# Substitutions in a nanobody against U-scoloptoxin(16)-Er1a

How can one binder suit a surface that mixes charged groups with greasy ones? The site considered here, on U-scoloptoxin(16)-Er1a from the centipede Ethmostigmus rubripes, combines acidic loops with strands bearing aromatic, aliphatic and basic side chains. Covering nonpolar surface is generally favorable, but taking water away from a charge is costly unless a partner replaces it.

The target sequence: AEGVKKAGQHKDAELCLGSDGLGHRLDEFWYNDDMCQRFLCFKDDEGIMYEQIANCPIAIAEGDCTLKPGTKGHYPDCCPAVECPPEDQKKRKFKRKCFLVNILTTLLTKLVKNLKKNQQ

The starting nanobody: QVQLVESGGGLVQAGGSLRLSCAASGFVYALLNMAWFRRAPGKEREFVAAIRWIGGRTFYTDSVKGRFTISRDHAKNTVSLQMNSLRPEDTAVYYCAAREIYGEVTKEELYDYWGQGTRVTVSA

Co-folded model of the target and the binder:
Amino acid sequence: AEGVKKAGQHKDAELCLGSDGLGHRLDEFWYNDDMCQRFLCFKDDEGIMYEQIANCPIAIAEGDCTLKPGTKGHYPDCCPAVECPPEDQKKRKFKRKCFLVNILTTLLTKLVKNLKKNQQ
Amino acid sequence: QVQLVESGGGLVQAGGSLRLSCAASGFVYALLNMAWFRRAPGKEREFVAAIRWIGGRTFYTDSVKGRFTISRDHAKNTVSLQMNSLRPEDTAVYYCAAREIYGEVTKEELYDYWGQGTRVTVSA
Repeated sequence: AEGVKKAGQHKDAELCLGSDGLGHRLDEFWYNDDMCQRFLCFKDDEGIMYEQIANCPIAIAEGDCTLKPGTKGHYPDCCPAVECPPEDQKKRKFKRKCFLVNILTTLLTKLVKNLKKNQQ
Repeated sequence: QVQLVESGGGLVQAGGSLRLSCAASGFVYALLNMAWFRRAPGKEREFVAAIRWIGGRTFYTDSVKGRFTISRDHAKNTVSLQMNSLRPEDTAVYYCAAREIYGEVTKEELYDYWGQGTRVTVSA
């Protein structure tokens, strides 16, 4: 998730004081690769300077998926990613679920017919 | 990492109204400008309207001022284009676009993300 906040005042009026304590030019990205973050300073139409911080999304691996660490480099390549099983494996699981549902539906249909016969 | 999906296009008679919607999903936190562009048959894609995500300032091409209204909904991460008093020359495929840098809003080559477009046809 990102954050946008008013930037600090740098003594050089053409620079933005970043949250890292350094001066940065407007509309140029800079990075903290240790935290996998990207930063941008901009000046709005009223002249107010802001700092935008882009963070990696929260990644949660569910089911058969695993959490893969990011590669070295800048945001977003350094963000963790979710890796899931190959499509063939997913298709096999889906076919099994559909097969089981069809069996249960068939059994329920037969059960209902038998119950109706017993009520007659 | 950002997907833009337009909706709301269709066929409408001249003088009518139509509301386009653009839903942004994925990592929408980096977007600072959102815009609508359009491509009429046989023409190049042109700027229609833009909105600053922060502050909400709006921009319009001259031919749509007073007729079209761009708006945003932070809770839904959507941008809408209310199109009133439609004319046959408004017939086009409308594209939603988003930019990560504040700067200029009217040049299509500066936008990072694009939707696939929604068709608007205005009959005479």

All structures and binding effects described here are inferred by computation, not observed in experiments. Numbering runs sequentially along each chain and follows no antibody scheme. Each variant is built on and compared with the template, the best design up to that point. CDR1, CDR2 and CDR3 are the nanobody's recognition loops.

## R57K

Does R57K, in CDR2, bring about stronger binding than the template's? No; predicted binding is about the same. Lysine keeps arginine's positive charge on a smaller head group. Neither design is placed reliably on the target, so their contacts cannot be compared, and Arg57 stays.

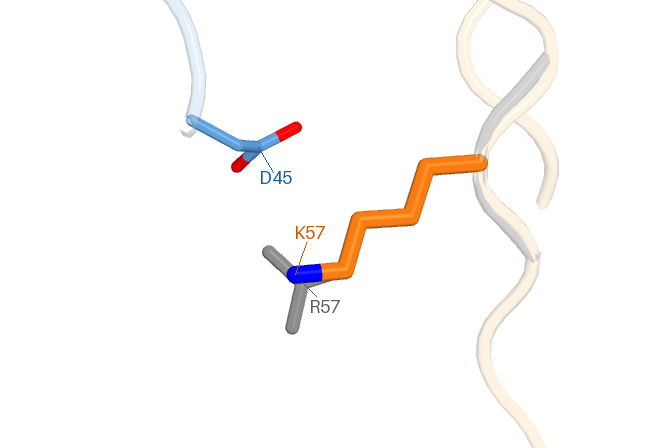
R57K near target Asp45, with the old binder laid onto the new pose, the old side chain gray, the new one orange and the target blue. Here and below, any dashes link polar atoms that lie close in one sampled model; a bond that most other predictions lack is treated as absent in the text.

## V28N

Does V28N, in CDR1, reduce affinity for the target? Yes, predicted affinity decreases. A branched hydrocarbon becomes a polar amide, but with no dependable arrangement for either complex, the cause remains open. The template keeps Val28.

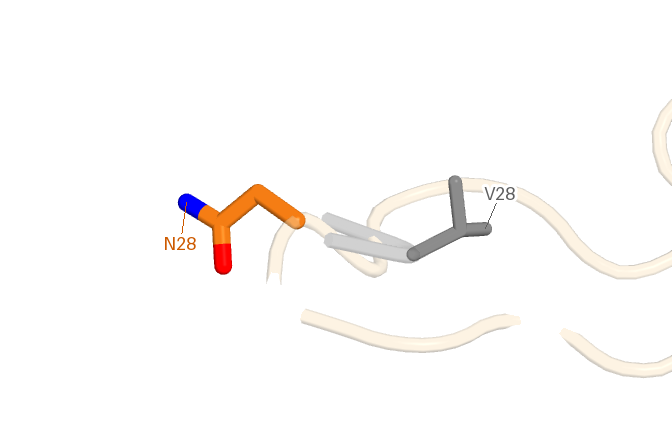
V28N, with the old binder laid onto the new pose and no target residue near enough to draw.

## A30H

Judge the A30H variant, in CDR1: does binding drop? No, it is predicted to hold steady. An imidazole ring adds bulk and hydrogen-bonding capacity, but its partners, like alanine's, are uncertain. The substitution is not kept.

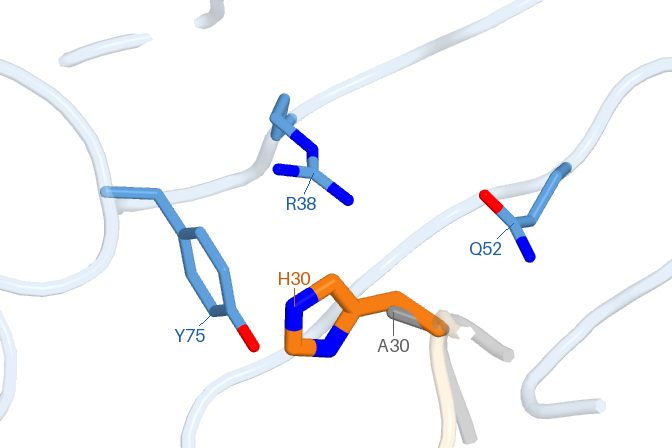
A30H with target Arg38, Gln52 and Tyr75.

## F27Y

Does F27Y, in CDR1, strengthen binding? No; computed binding roughly matches the template's. Tyrosine adds a hydroxyl to the ring and rests against target Pro57 and Pro76, a common pairing of aromatic and proline surfaces. The template offers no trustworthy contacts for comparison, and it retains Phe27.

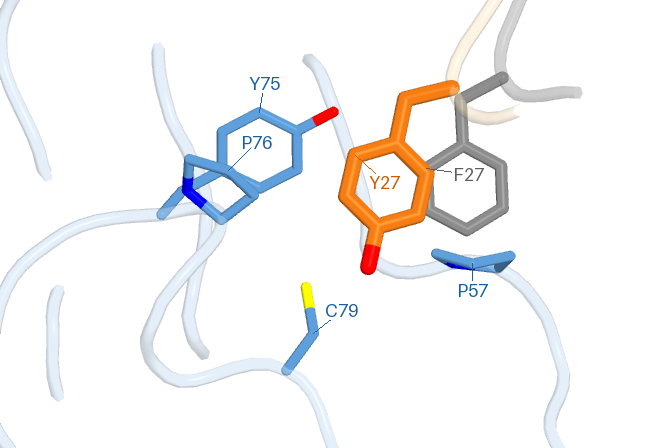
F27Y with target Pro57, Tyr75, Pro76 and Cys79.

## E100Y

Does E100Y, in CDR3, lower affinity? Yes, modelled affinity falls. A negative charge gives way to a large aromatic ring. The binder's placement is uncertain before and after, so contacts do not explain the loss, and the template is unchanged.

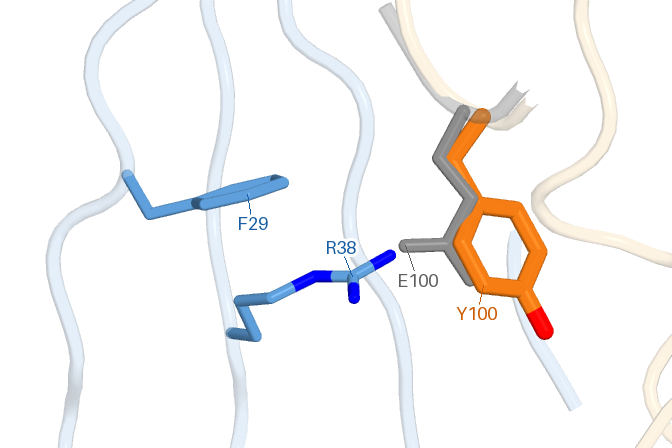
E100Y with target Phe29 and Arg38.

## I101Y and Y102M

Consider I101Y with Y102M: does binding drop? Yes, it is predicted to drop. Together they move an aromatic ring one place earlier in CDR3 and leave a flexible methionine behind. Neither complex is well defined, and the two effects cannot be separated. Both substitutions are set aside.

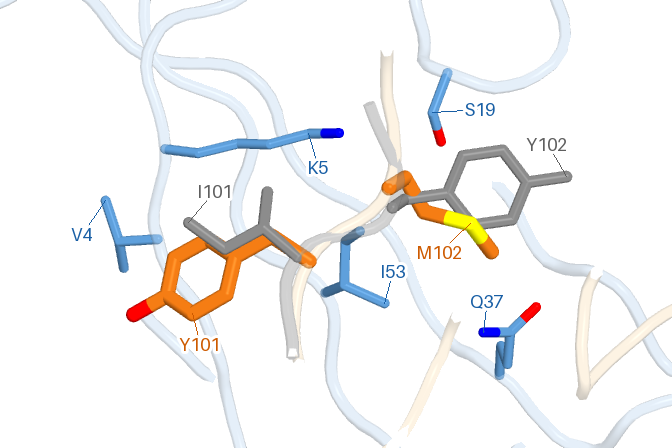
I101Y and Y102M with target Val4, Lys5, Ser19, Gln37 and Ile53, the old binder laid onto the new pose.

## I101R and G103L

Do I101R and G103L, in CDR3, bring about stronger binding? Yes, stronger binding is predicted. Where the template has no settled position, this variant makes definite contacts. Binder Arg101 hydrogen-bonds to the backbone of target Asp27 and lies against target Phe29. Binder Leu103 contacts that same aspartate and hydrogen-bonds to it through its own backbone.

Arginine plausibly suits this loop because it can both donate hydrogen bonds and cover an aromatic face, while replacing glycine may stiffen CDR3. Neither substitution is tested alone, and the pair enters the template together.

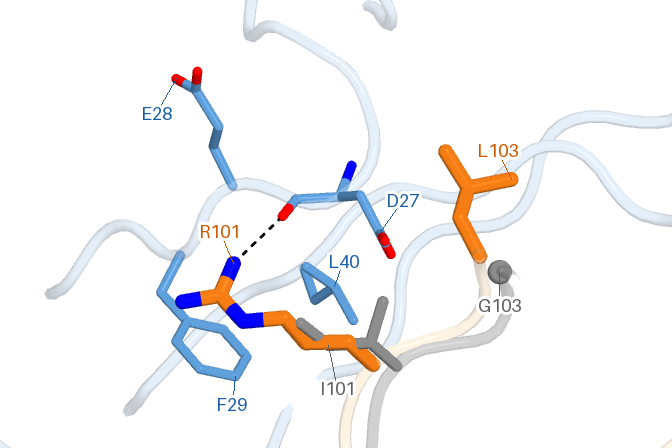
I101R and G103L with target Asp27, Glu28, Phe29 and Leu40.

## A30S

Does A30S, in CDR1, reduce affinity? No, predicted affinity stays about level. Serine, like alanine, hydrogen-bonds through its backbone to target Gln52, an interaction that needs no hydroxyl. The binder shifts, bringing its Gln1 against target Pro76 and its Tyr29 against target Glu2 and Asn102, with no evident net benefit. The template keeps Ala30.

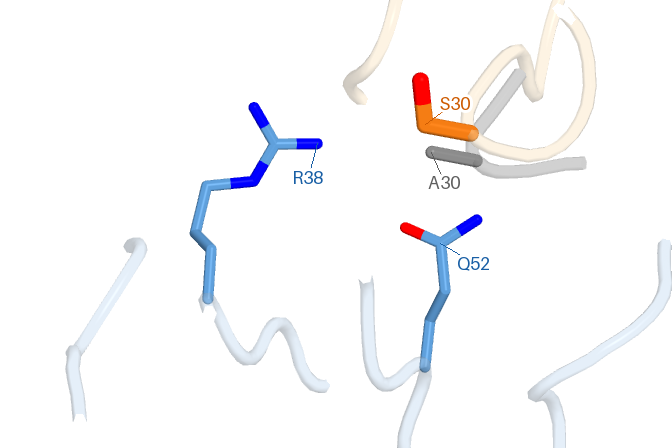
A30S with target Arg38 and Gln52.

## Y102N

Judge Y102N, in CDR3: does binding fall? Yes, modelled binding falls. Binder Tyr102 lies against target Phe42 and Asp44, hydrogen-bonds to the side chain and backbone of target Asp45, and links its own backbone to target Asp27. Asparagine retains only the Phe42 contact, adding a hydrogen bond to the backbone of target Lys43.

The binder also moves. Its Arg52 loses packing with target Asp45, and its Leu103 loses the bond to target Asp27. New contacts from binder Trp53 to target Ala1 and from binder Glu100 to target Arg38 apparently do not compensate. Asparagine probably cannot span the surface that tyrosine covers, and Tyr102 stays.

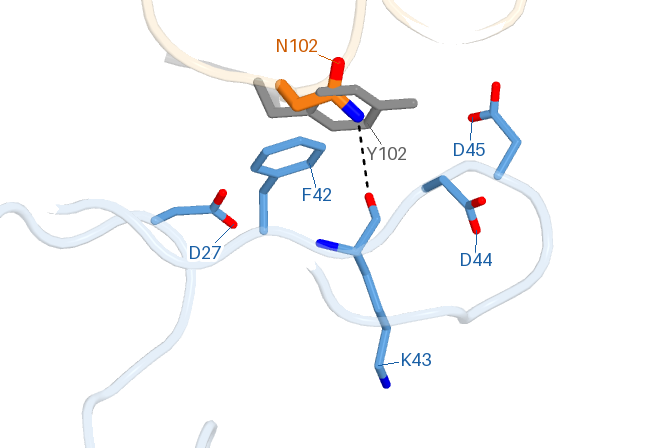
Y102N with target Asp27, Phe42, Lys43, Asp44 and Asp45.

## R52H and E100D

Do R52H in CDR2 and E100D in CDR3 strengthen binding? No, predicted binding weakens. In the template, binder Arg52 forms a salt bridge with target Asp45, as binder Glu100 does with target Arg38. The variant cannot be placed with confidence. Histidine is shorter than arginine and mostly neutral, and aspartate has less reach than glutamate, so either pairing could suffer. Neither substitution is kept.

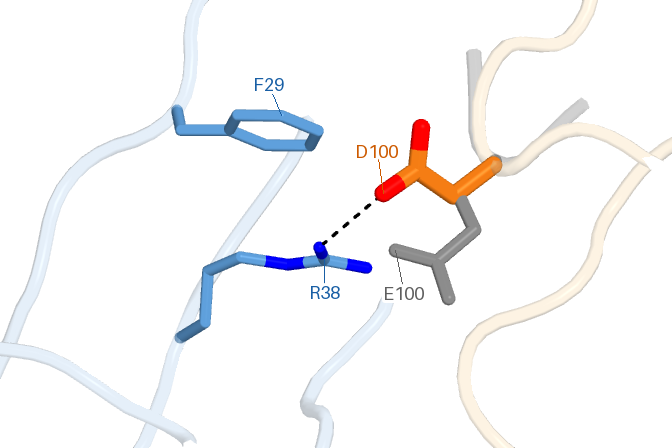
E100D with target Phe29 and Arg38.

## A30T

Does A30T, in CDR1, reduce affinity? No, computed affinity increases. The binder repositions, and alanine's backbone hydrogen bond to target Gln52 gives way to contact between threonine and target Ala54. Since serine brings no gain, threonine's extra methyl group may be what suits this small nonpolar patch, although the shift could also contribute. Thr30 joins the template.

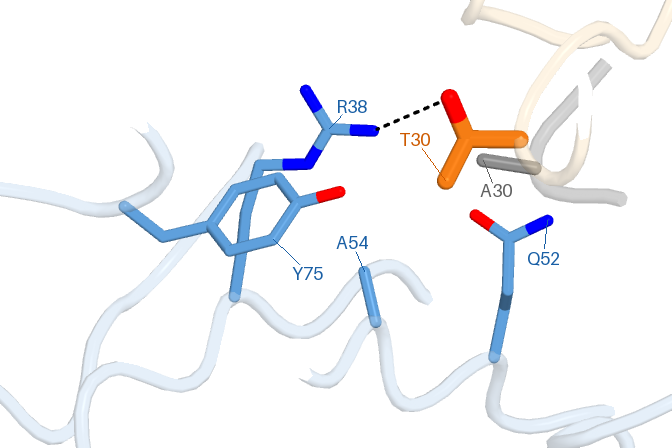
A30T with target Arg38, Gln52, Ala54 and Tyr75.

## Y29S

Take Y29S, in CDR1: does binding drop? No, it holds steady in the prediction. Tyrosine only grazes target Gln52, and serine makes similarly faint contact with target Glu2 and Gln52.

Elsewhere, binder Gln1, Phe27 and Thr30 gain contacts with target Pro76, Cys79 and Gln52, respectively, while binder residues 101 to 103 lose their hydrogen bonds to target Asp27. These gains and losses may cancel. The template is unchanged.

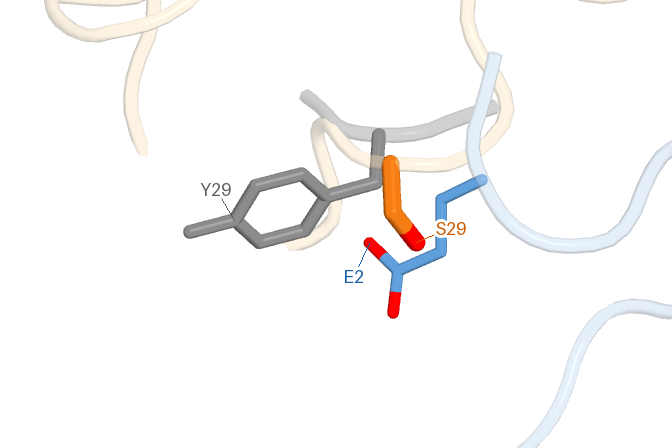
Y29S with target Glu2.

## Y29S, W53L and E100Y

Do Y29S, W53L and E100Y, one in each CDR, bring about stronger binding? Yes, modelled binding is stronger. Binder Ser29 replaces tyrosine's glancing contact with hydrogen bonds to target Glu2, including a backbone-to-backbone link. Binder Leu53 brushes target Ala1, whereas tryptophan has no lasting partner. Binder Tyr100 trades glutamate's salt bridge with target Arg38 for packing against that arginine and target Phe29, both of which offer flat surfaces to a ring.

Binder Thr30 and Leu32 also gain contact with target Gln52. Binder Tyr102 settles against target Asp45 but loses its bond to that residue's backbone, and both it and Arg101 lose hydrogen bonds to target Asp27.

Y29S alone is neutral, and E100Y alone is unfavorable in the starting design, so context appears to matter and no single substitution earns the credit. All three pass into the template.

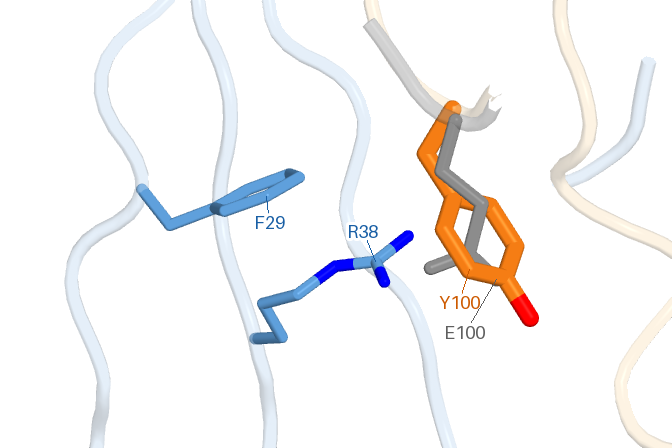
E100Y with target Phe29 and Arg38.

## S29K and L53E

Do S29K in CDR1 and L53E in CDR2 reduce affinity? Yes, predicted affinity decreases sharply. The template's Ser29 hydrogen-bonds to target Glu2 and its Leu53 skims target Ala1, but the variant has no reliable placement. Lysine may be too long for serine's close approach, or glutamate may be repelled by the acidic surface that CDR2 faces. The pairing leaves the cause unresolved, and both are discarded.

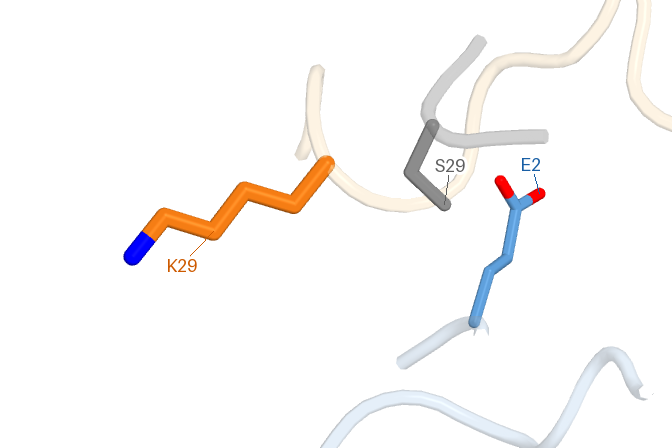
S29K with target Glu2.

## G55K

Judge the G55K variant, in CDR2: does binding drop? No, it is predicted to climb. Glycine has no persistent contact with the target. Lysine reaches out to form salt bridges with target Asp44 and Glu46 and a hydrogen bond with target Tyr50. A long, flexible side chain with a positive tip complements this acidic loop, which likely explains the gain. Lys55 is carried forward.

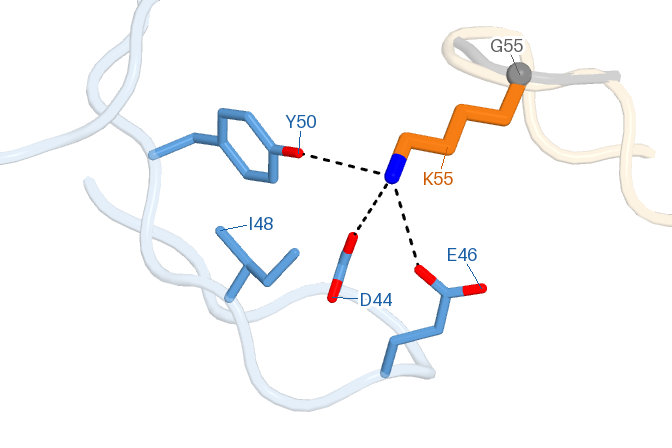
G55K with target Asp44, Glu46, Ile48 and Tyr50.

## Y102M

Does Y102M, in CDR3, give stronger binding than the template? No, computed binding weakens greatly. Binder Tyr102 lies along target Phe42, Lys43, Asp44 and Asp45 and hydrogen-bonds to Asp45. With methionine, the complex is no longer well defined. Methionine is hydrophobic but has neither ring nor hydroxyl. Together with the asparagine result, this suggests that the position needs both a broad surface and a polar tip. Tyr102 remains.

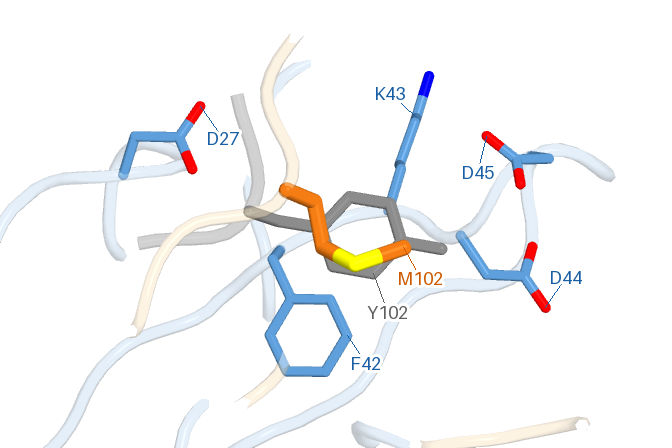
Y102M with target Asp27, Phe42, Lys43, Asp44 and Asp45.

## Y100W and Y102R

Do Y100W and Y102R, in CDR3, lower affinity? Yes, expected affinity falls steeply. The template's tyrosines cover target Phe29, Arg38 and the stretch from Phe42 to Asp45, whereas the variant's position is uncertain. Tryptophan may be too bulky, and arginine, despite the nearby acids, may not reproduce tyrosine's fit. Either or both could be responsible, and both tyrosines stay.

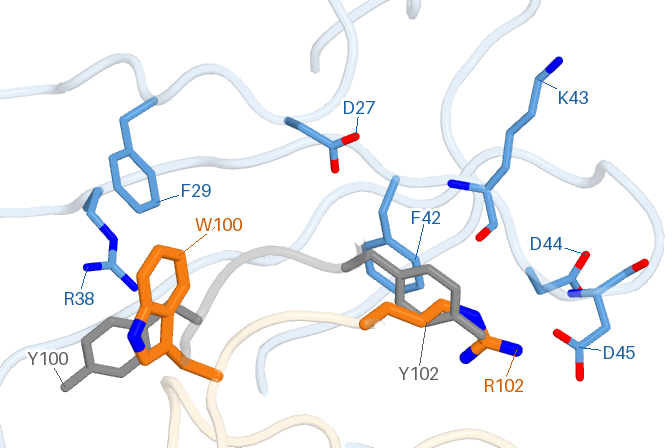
Y100W and Y102R with target residues including Phe29, Arg38, Phe42, Asp44 and Asp45.

## L32I and F59K

Consider L32I in CDR1 with F59K in CDR2: does binding drop? Yes, a large drop is predicted. Binder Leu32 contacts target Phe42 and Gln52, while isoleucine, branching nearer the backbone, keeps only Phe42. Binder Phe59 lightly meets target Asp45, and lysine finds no stable partner there.

Binder Ser29 loses its backbone bond and packing with target Glu2, and binder Thr30 loses a hydrogen bond to target Arg38. In exchange, binder Phe27, Ser29 and Leu53 gain contacts with target Cys79, the Asn55 backbone and Ala1, respectively. A disturbed CDR1 is a plausible cause, though neither substitution can be singled out. The template is unchanged.

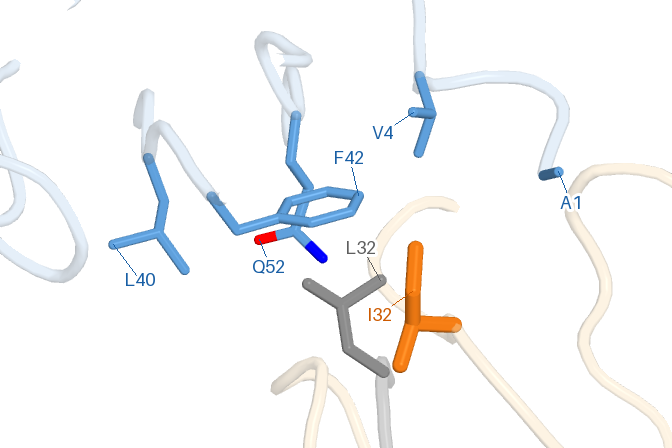
L32I with target Ala1, Val4, Leu40, Phe42 and Gln52.

## What this target wants from a binder

The best design overall is the G55K variant, which also carries Y29S, A30T, W53L, E100Y, I101R and G103L. It is predicted to bind far better than the starting nanobody, with a confidently modelled interface.

Its sequence: QVQLVESGGGLVQAGGSLRLSCAASGFVSTLLNMAWFRRAPGKEREFVAAIRLIKGRTFYTDSVKGRFTISRDHAKNTVSLQMNSLRPEDTAVYYCAARYRYLEVTKEELYDYWGQGTRVTVSA

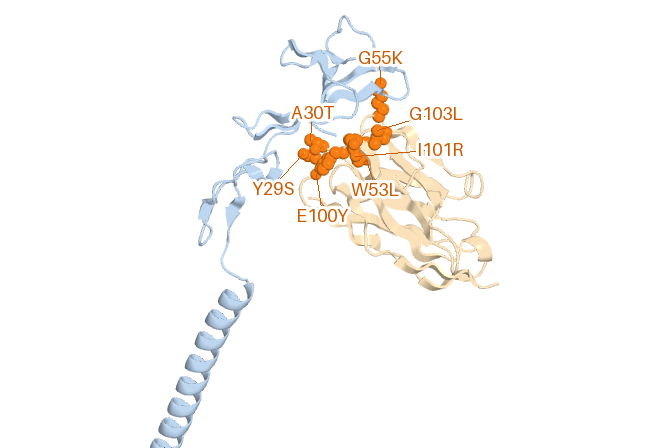
The whole final complex, with the target pale blue, the binder pale orange and the side chains that differ from the start as orange spheres.

In CDR3, the predictions favor broad side chains with polar ends. Tyr102, lying along target residues 42 to 45, has the clearest support, since every variant that replaces it fares worse. Binder Tyr100 covers target Phe29 and Arg38, binder Arg101 meets target Phe29 and Leu40, and binder Leu103 rests on target Asp27, though these three are favored only as parts of combinations.

In CDR2, they favor positive charge within reach of the acidic loop. Binder Lys55 pairs with target Asp44 and Glu46, and binder Arg52 and Arg57 pair with target Asp45. Alongside them, binder Ile54 supplies nonpolar contact with target Val4 and Phe42, and the backbone of binder Leu53 bonds to that of target Ala1.

In CDR1, they favor a close fit by small polar residues, with Ser29 at target Glu2 and Thr30 among target Arg38, Gln52 and Ala54. Hydrophobic side chains flank them: binder Phe27 against target Pro57, Tyr75 and Pro76, and binder Leu32 against target Phe42 and Gln52.

The predictions argue against replacing binder Tyr102 and against the pairs R52H with E100D, S29K with L53E, and L32I with F59K. Added positive charge is not enough in itself, and appears to help where the side chain can reach an acid without displacing an existing fit.